User: A lysine juts from one of this target's helices, right beside a pair of leucines. The protein is a helix-turn-helix transcriptional regulator from Bacillota, possibly just one domain.

Target: MYENMKALMGAKGISIETLAKLLGLHRDTVTNKLNGESEFTYGQAELIQEVLFPEYNIRYLFRRTQSA

Starting nanobody: QVQLVESGGGLVQAGGSLRLSCTASGRTSDIFLVAWFRQAPGKERDRVSAILLDIDQIWYHDSVKGRFTISRDNAKNTVYLQMNSLKPEDTAVYYCAAYPVGESPQRVRKWYWGQGTQVTVSS

Here is the predicted structure of the unmutated complex.
């Protein structure tokens, strides 16, 4: 689960639908990635950071935790 | 598929103001985000401000917060950057860029750039 990115999406008002629009994916696919059922590709992670969260380090943004 | 034209650059004294305009044409309904970048000689292109058109979410680089304001006029397909309290370090070529989403898969992941407009702030 990408805890940091999900929290920042909430803080900025960025929905799963907005993220799906950016990536050209179905919302269900994005939901699965956010929940840790699959991973974002490197290119997808770079695009998200570049476009939506330029003020954050990509490693911080895409840090995954098992306990959360 | 998207063409961008910047205007409003020029020479201004420190402490002065300029308003940059970025007018989009072509497939403007596909534009997801518009951003202003700047590039000074010998430096990398830096992101200055951006607006996510779907939800009006705005971002500013820390170096311009409180001095620069991004806004838009949907009727004119135009995004503005109001630059106040200008400093010599703001001197750069300013570029408008647009990131469209989705109808053309290969082009979804590309920024479309304007030609740039020079801003020079003298002391």
């Amino acid at each position: 689960m990408y805890e940091n990115m999900k929290a920042l999406m909430g803080a900025k008002g960025i929905s799963i639908e907005t993220l799906a629009k950016l990536l050209g994916l179905h919302r269900d696919t994005v939901t699965n990635k956010l929940n840790g059922e699959s991973e974002f590709t490197y290119g997808q992670a770079e695009l998200i950071q570049e476009v939506l969260f330029p003020e954050y380090n990509i490693r911080y943004l895409f840090r995954r935790t098992q306990s959360a | 598929q998207v063409q961008l034209v910047e205007s409003g650059g020029g020479l201004v004294q420190a402490g002065g103001s300029l308003r940059l305009s970025c007018t989009a044409s072509g497939r403007t309904s596909d534009i997801f985000l518009v951003a202003w970048f700047r590039q000074a000689p010998g430096k990398e292109r830096d992101r200055v401000s951006a607006i996510l058109l779907d939800i009006d979410q705005i971002w500013y680089h820390d170096s311009v917060k409180g001095r620069f304001t991004i806004s838009r006029d949907n009727a004119k397909n135009t995004v503005y950057l109001q630059m106040n309290s200008l400093k010599p370090e703001d001197t750069a070529v300013y570029y408008c860029a647009a990131y469209p989403v989705g109808e053309s898969p290969q082009r979804v992941r590309k920024w479309y750039w304007g030609q740039g407009t020079q801003v020079t702030v003298s002391s």

How do they meet?

Model: All structures and outcomes here are computed, not measured, and may be mistaken. Numbering is sequential along each chain. That lysine, the target's Lys21, forms a salt bridge with the binder's Asp54. The binder's Phe32, in CDR1, rests against the target's Thr18, Lys21, Leu22, Val51 and Leu52, with CDR2 and CDR3 making contacts on either side.

User: Each round mutates the best design so far. Classify the binder with isoleucine in place of Phe32, asparagine in place of Trp59 and methionine in place of Tyr99.

Model: Strongly affinity-reducing, by prediction, with no reliable pose. Beyond Phe32's packing, Trp59 hydrogen-bonds to the target's Glu55, and Tyr99 lies against its Leu22 and Leu47. Removing all these rings probably strips away too much contact surface.

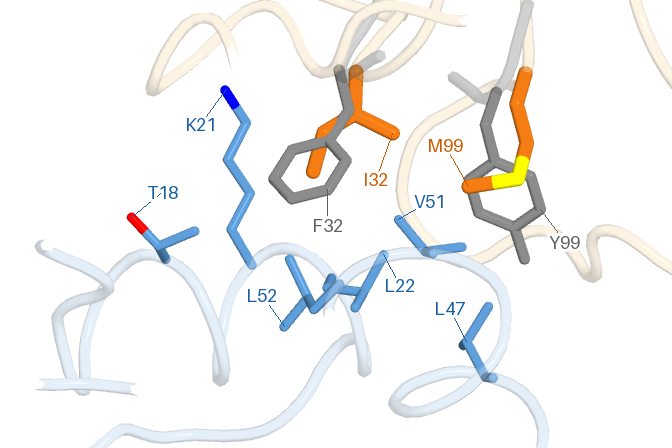
Isoleucine at 32 and methionine at 99 (orange, old side chains gray) with target residues (blue) including Leu22, Leu47 and Val51. Dashes in these pictures mark polar contacts in a single prediction; the description keeps to bonds found in a majority of the models.

User: Is binding diminished with serine in place of the binder's Leu52 and isoleucine in place of Val101?

Model: Yes, sharply in the prediction, and no dependable complex emerges. The binder's Leu52 meets the target's own Leu52, while Val101 touches its Lys21 and Leu22. Small, polar serine may suit that greasy spot poorly.

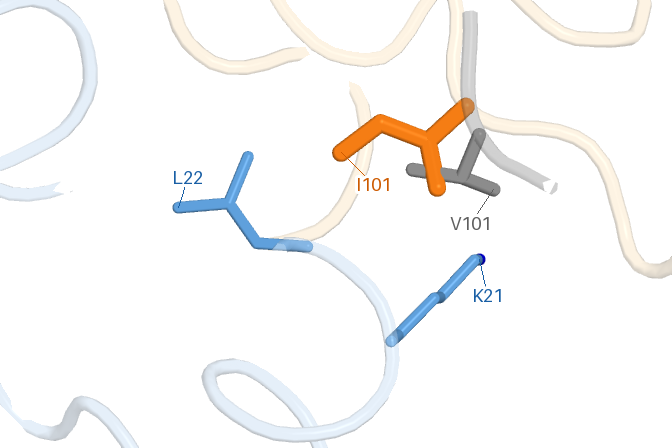
Isoleucine at 101 with the target's Lys21 and Leu22.

User: Is binding predicted to strengthen with leucine in place of Phe32, phenylalanine in place of Leu33 and asparagine in place of Tyr99?

Model: No, it appears far weaker, and the pose is uncertain. Leu33 only grazes the target's Val51, so a ring there apparently cannot compensate for those removed at 32 and 99.

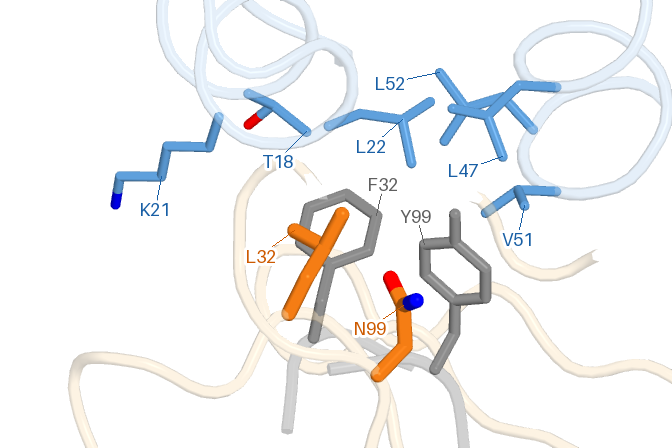
Leucine at 32 and asparagine at 99 with the target's Leu22, Leu47 and Val51.

User: What is expected from glutamine in place of Phe32, asparagine in place of Tyr99 and lysine in place of Arg109?

Model: Probably much diminished binding, with no trustworthy pose. Arg109 merely brushes the target's Leu23, so the likelier problem is polar amides facing its leucines and valine.

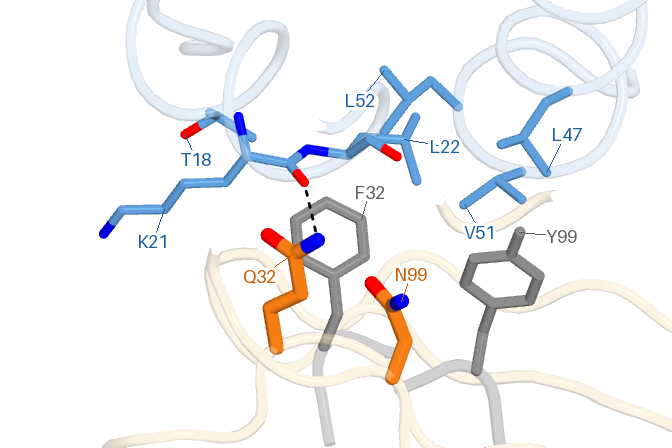
Glutamine at 32 and asparagine at 99 with the target's Leu22, Val51 and Leu52.

User: Should I worry about serine in place of the binder's Leu52, methionine in place of Gln57 and tyrosine in place of Trp59?

Model: Yes, binding is predicted to worsen greatly, without a settled pose. These CDR2 positions contact the target's Leu52, Lys12 and Glu55, respectively. Serine at 52 is a suspect again, though it never appears alone.

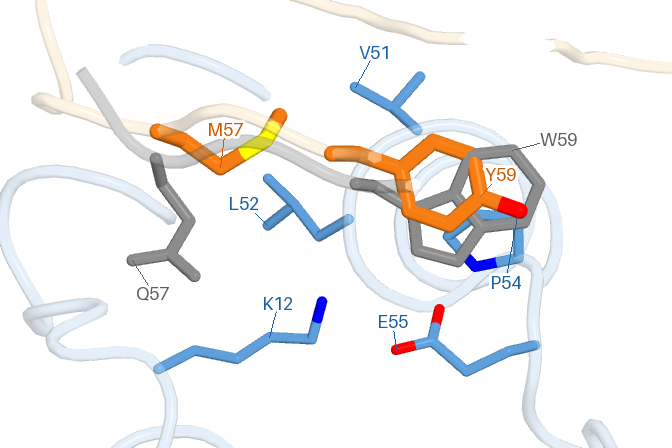
Methionine at 57 and tyrosine at 59 with the target's Lys12, Pro54 and Glu55.

User: How would you classify phenylalanine in place of Asp54, glutamate in place of Arg109 and arginine in place of Trp111?

Model: Predicted to be heavily affinity-reducing, with no credible pose. Phenylalanine cannot form Asp54's salt bridge to the target's Lys21. Trp111, hydrogen-bonded to the target's Glu50, also goes, so the blame cannot be divided.

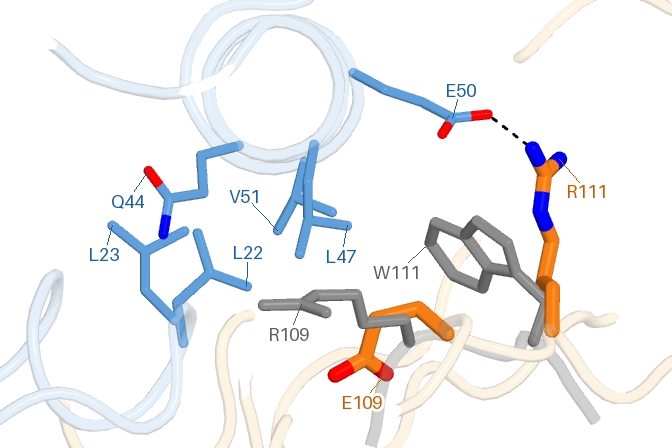
Glutamate at 109 and arginine at 111 with the target's Leu23, Leu47 and Glu50.

User: Is binding diminished with isoleucine in place of the binder's Leu52 and phenylalanine in place of Tyr99?

Model: No, it is predicted to be enhanced, and both mutations carry forward. Ile52 shifts from the target's Leu52 to its Ile14 and Thr18. Phe99 keeps the target's Leu22 and Leu47 and adds Val51; shedding the hydroxyl plausibly suits this nonpolar patch. The binder's Gly102 also gains a backbone-to-backbone hydrogen bond with the target's Lys21, and Pro105 meets its Leu25.

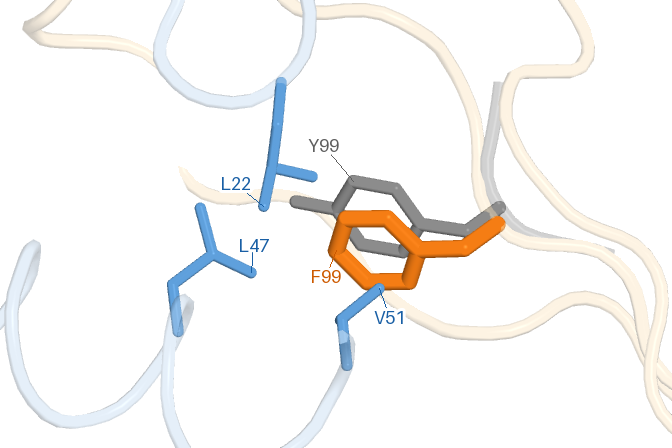
Phenylalanine at 99 with the target's Leu22, Leu47 and Val51.

User: Does predicted binding strengthen with serine in place of Gln57, valine in place of Ile58 and tryptophan in place of Ser104?

Model: Yes, it appears stronger, making this the best design so far. Where Gln57 leans on the target's Lys12, serine's hydroxyl hydrogen-bonds to that residue's backbone, a possible source of the gain. Val58 makes no lasting contact, and Trp104 skims the target's Gly24. The binder's Gln106 gains a bond to the target's Leu23 backbone, while Pro105 leaves Leu25.

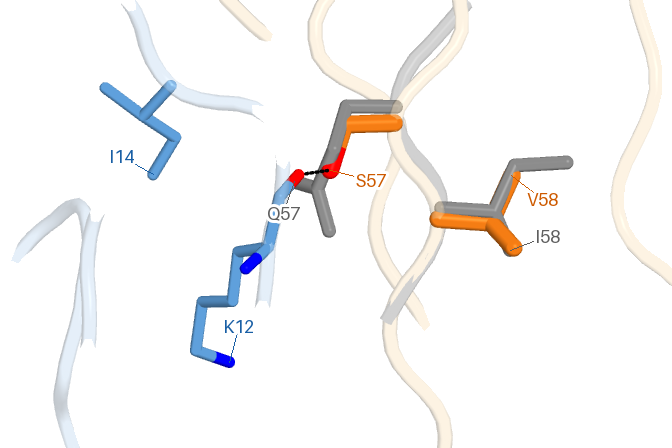
Serine at 57 and valine at 58 with the target's Lys12 and Ile14.

User: What is the expected outcome of leucine in place of Pro100, proline in place of Val108 and tyrosine in place of Trp111?

Model: Probably unchanged binding, so none is kept. Tyr111 loses the hydrogen bond to the target's Glu50, and the binder's Arg47, Gly102 and Gln106 lose bonds too. New packing by Val101 and Arg109 on the target's Leu22 and Leu47 may compensate. Positions 100 and 108 make no steady contact.

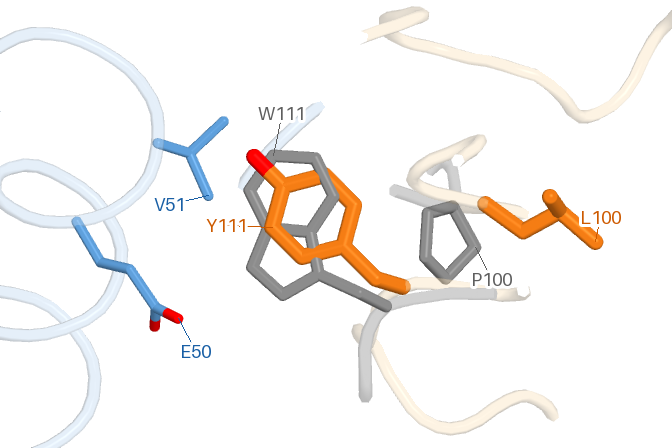
Leucine at 100 and tyrosine at 111 with the target's Glu50 and Val51.

User: I'm worried about tyrosine in place of Phe32, alanine in place of Val101 and asparagine in place of Gly102. Should I be?

Model: Yes, binding is predicted to worsen. Tyr32 keeps the ring's packing and adds a hydrogen bond to the target's Thr18 backbone. But Ala101 loses touch, and Asn102 trades glycine's backbone bonding with the target's Lys21 and Leu22 for packing on Gly24, perhaps the costlier change.

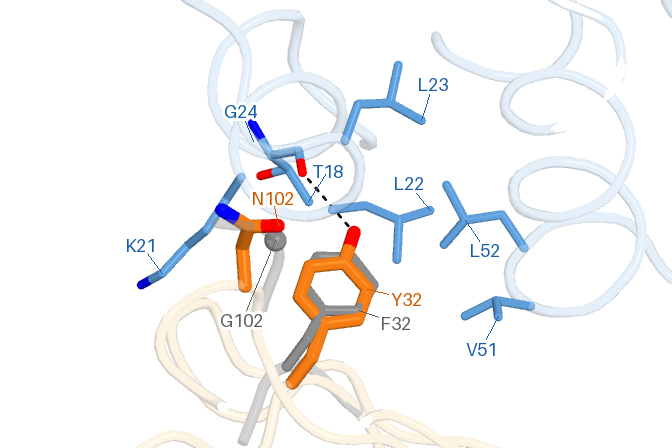
Tyrosine at 32 and asparagine at 102 with the target's Thr18, Lys21, Leu22 and Gly24.

User: Classify valine in place of Ile55 together with asparagine in place of Gly102.

Model: Affinity-reducing, in the prediction. The shorter Val55 gives up packing on the target's Ile14, and Asn102 has no steady contact. Glycine, having no side chain, may let CDR3 approach closely enough for backbone bonding.

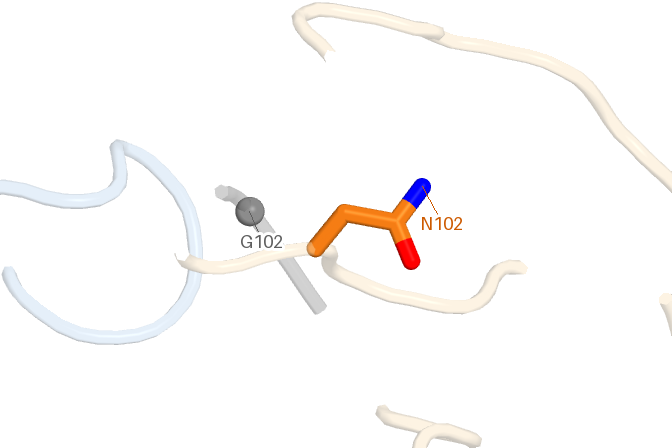
Asparagine at 102, with the old binder laid onto the new pose.

User: Is binding diminished with lysine in place of Gly102 and histidine in place of Glu103?

Model: Yes, greatly, as modelled. Lys102 loses the backbone bonding and only grazes the target's Lys21, where like charges may also repel. His103 drops glutamate's faint contact with the target's Gly24.

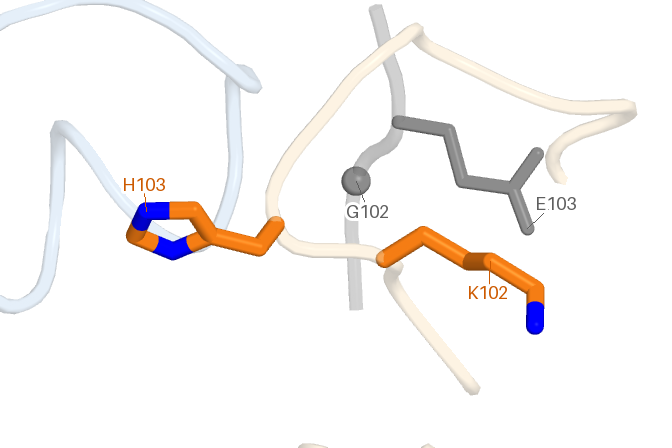
Lysine at 102 and histidine at 103, with the old binder laid onto the new pose.

User: Is stronger binding predicted with glutamine in place of Gly102, asparagine in place of Glu103 and tyrosine in place of Arg109?

Model: No, it appears weaker. Neither amide holds a contact, and Tyr109 exchanges arginine's hydrogen bond to the target's Leu22 backbone for packing on Leu47. As in every round replacing Gly102, the binder's backbone bonding at that position disappears.

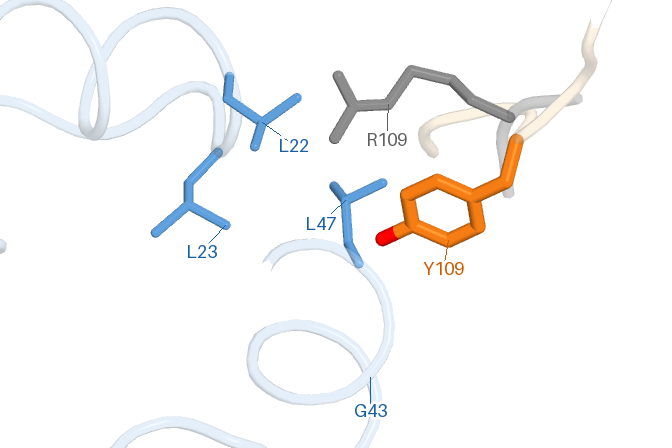
Tyrosine at 109 with the target's Leu22, Leu23 and Leu47.

User: What should I expect from lysine in place of Ile55, lysine in place of Ser57 and proline in place of Arg109?

Model: Probably little change in binding, so the best design so far stands. Contacts with the target's Ile14 and the backbones of Lys12 and Lys21 are lost, as is Arg109's bond to Leu22. However, Lys57 packs against the target's Gly13, and Trp104 takes over bonding to the Leu22 backbone, which may offset the losses.

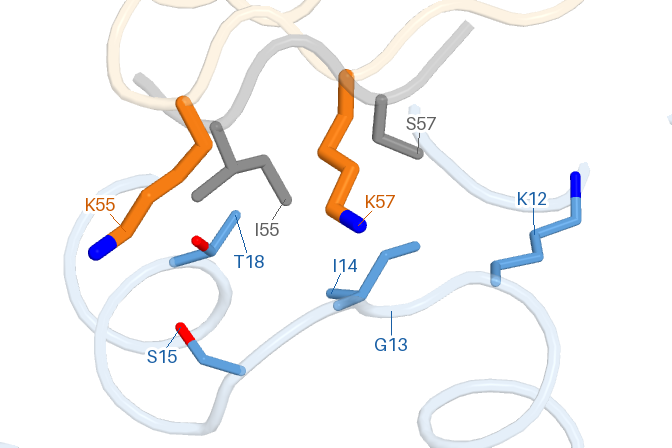
Lysines at 55 and 57 with the target's Lys12, Gly13, Ile14 and Thr18.

User: Might aspartate in place of Phe32, tyrosine in place of Arg109 and tyrosine in place of Trp111 wreck binding?

Model: Yes, it is predicted to fall steeply, with no convincing pose. Both tyrosines appear in earlier variants that retain a pose, so suspicion falls on aspartate, whose charge would face the target's Leu22, Val51 and Leu52.

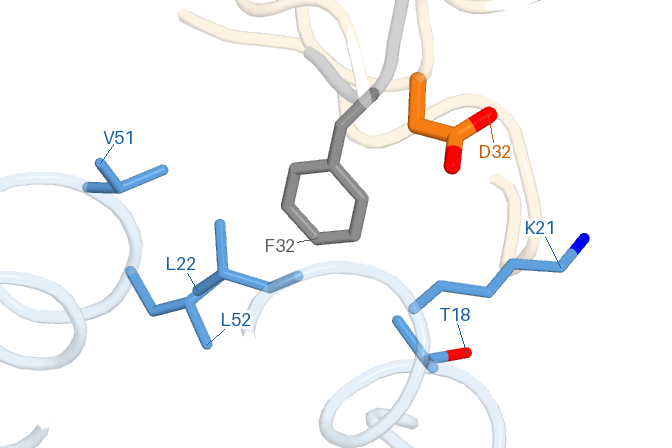
Aspartate at 32, laid onto the earlier design's pose, with the target's Leu22, Val51 and Leu52.

User: Classify phenylalanine in place of Ile55 with asparagine in place of Trp111.

Model: Severely affinity-reducing by prediction, and the pose is unresolved. A rigid ring may fit poorly against the target's Ile14, or asparagine may be too small to replace the tryptophan beside its Glu50.

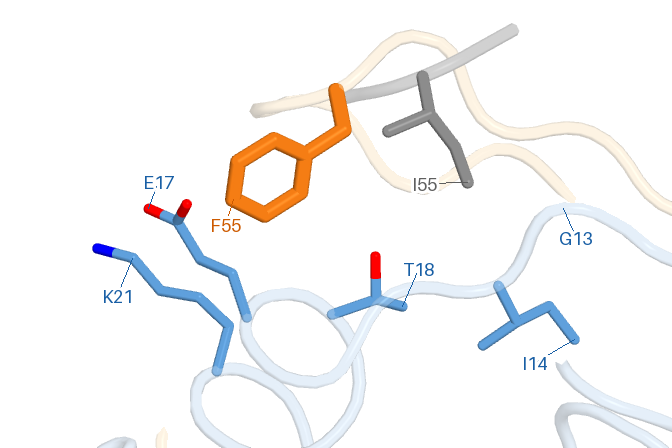
Phenylalanine at 55 with the target's Ile14, Glu17 and Thr18.

User: Is binding diminished with lysine in place of Glu103, proline in place of Val108 and tyrosine in place of Trp111?

Model: No, it is predicted to improve, and all three carry forward. The contacts don't explain why: Lys103 still just brushes the target's Gly24, Pro108 has no steady partner, and Tyr111 and Arg47 lose their bonds to its Glu50. The earlier, neutral round with Pro108 and Tyr111 has Leu100 and lacks Lys103, so either difference could matter.

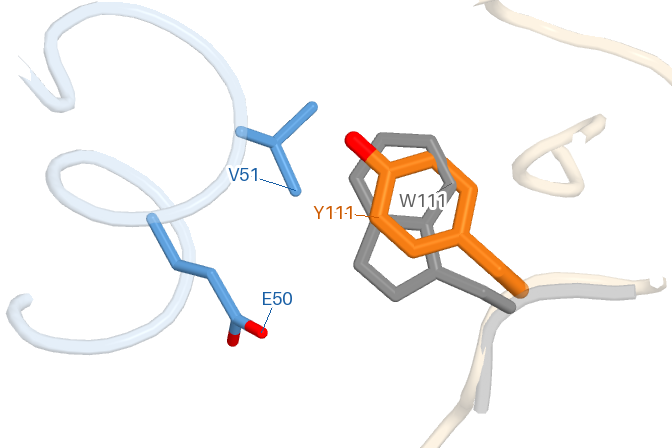
Tyrosine at 111 with the target's Glu50 and Val51.

User: Is binding predicted to strengthen with isoleucine in place of Leu53 and aspartate in place of Arg107?

Model: No, it appears much weaker. Neither position holds a target contact before or after, yet the binder's Arg47, Trp59 and Arg109 lose contacts with the target's Pro54, Glu55 and Leu22. Altered loop shape or the charge reversal may act indirectly.

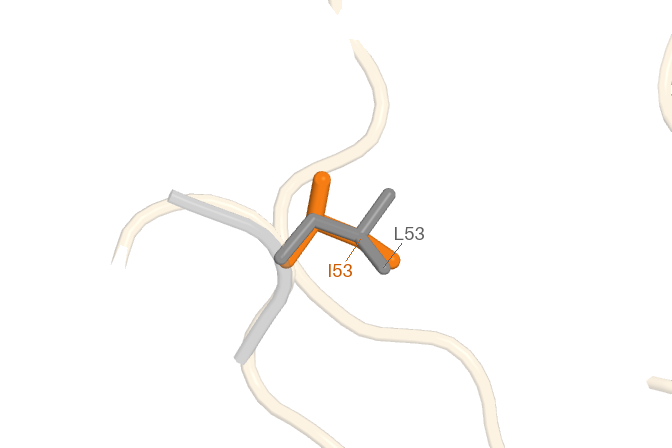
Isoleucine at position 53 of the binder.

User: What is expected from valine in place of Thr28 and leucine in place of Pro100?

Model: Probably diminished binding. Neither position steadily touches the target, but Gly102 loses its bond to the target's Lys21, despite added packing elsewhere in CDR3. That bond also disappears in the other Leu100 variant, suggesting proline helps position the loop.

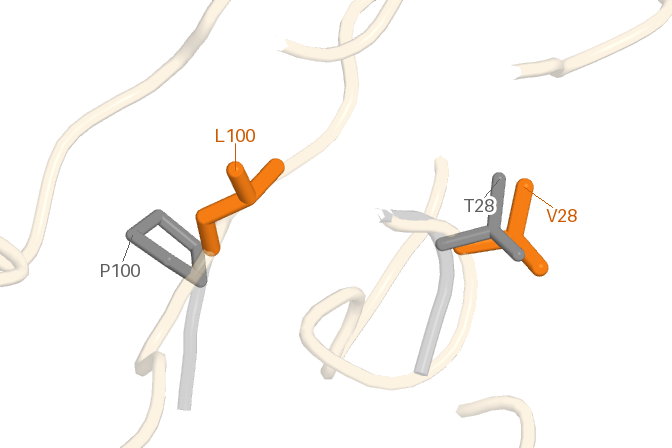
Valine at 28 and leucine at 100 in the binder.

User: Which design is best overall?

Model: The one carrying Ile52, Ser57, Val58, Phe99, Lys103, Trp104, Pro108 and Tyr111. It has a confidently modelled interface and is predicted to bind far better than the start.

Final design: QVQLVESGGGLVQAGGSLRLSCTASGRTSDIFLVAWFRQAPGKERDRVSAIILDIDSVWYHDSVKGRFTISRDNAKNTVYLQMNSLKPEDTAVYYCAAFPVGKWPQRPRKYYWGQGTQVTVSS

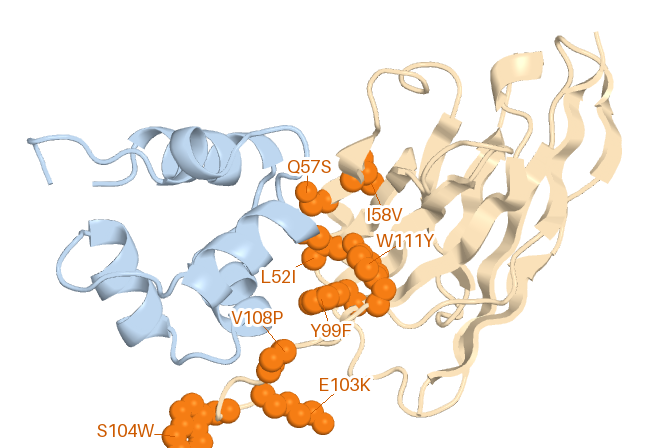
The whole final complex, target pale blue and binder pale orange, with side chains that differ from the start as orange spheres.

User: What does this target want from a binder?

Model: The predictions favor nonpolar cover for the target's Leu22, Leu47, Val51 and Leu52, with phenylalanines at binder positions 32 and 99, and isoleucines at 52 and 55 reaching its Ile14. Around that core, they favor Asp54 pairing with the target's Lys21, Trp59 bonding to its Glu55, and Ser57, Gly102, Arg109 and framework Arg47 bonding to its backbone. Hydrogen bonds to the target's Glu50 look dispensable.

Since mutations always come in groups, individual roles remain inferences. Still, the predictions argue against polar or charged replacements for the rings at 32 and 99, serine at 52, any side chain at 102, a nonaromatic residue at 111, and casual changes to residues such as Pro100 and Arg107 that may support the interface without touching the target.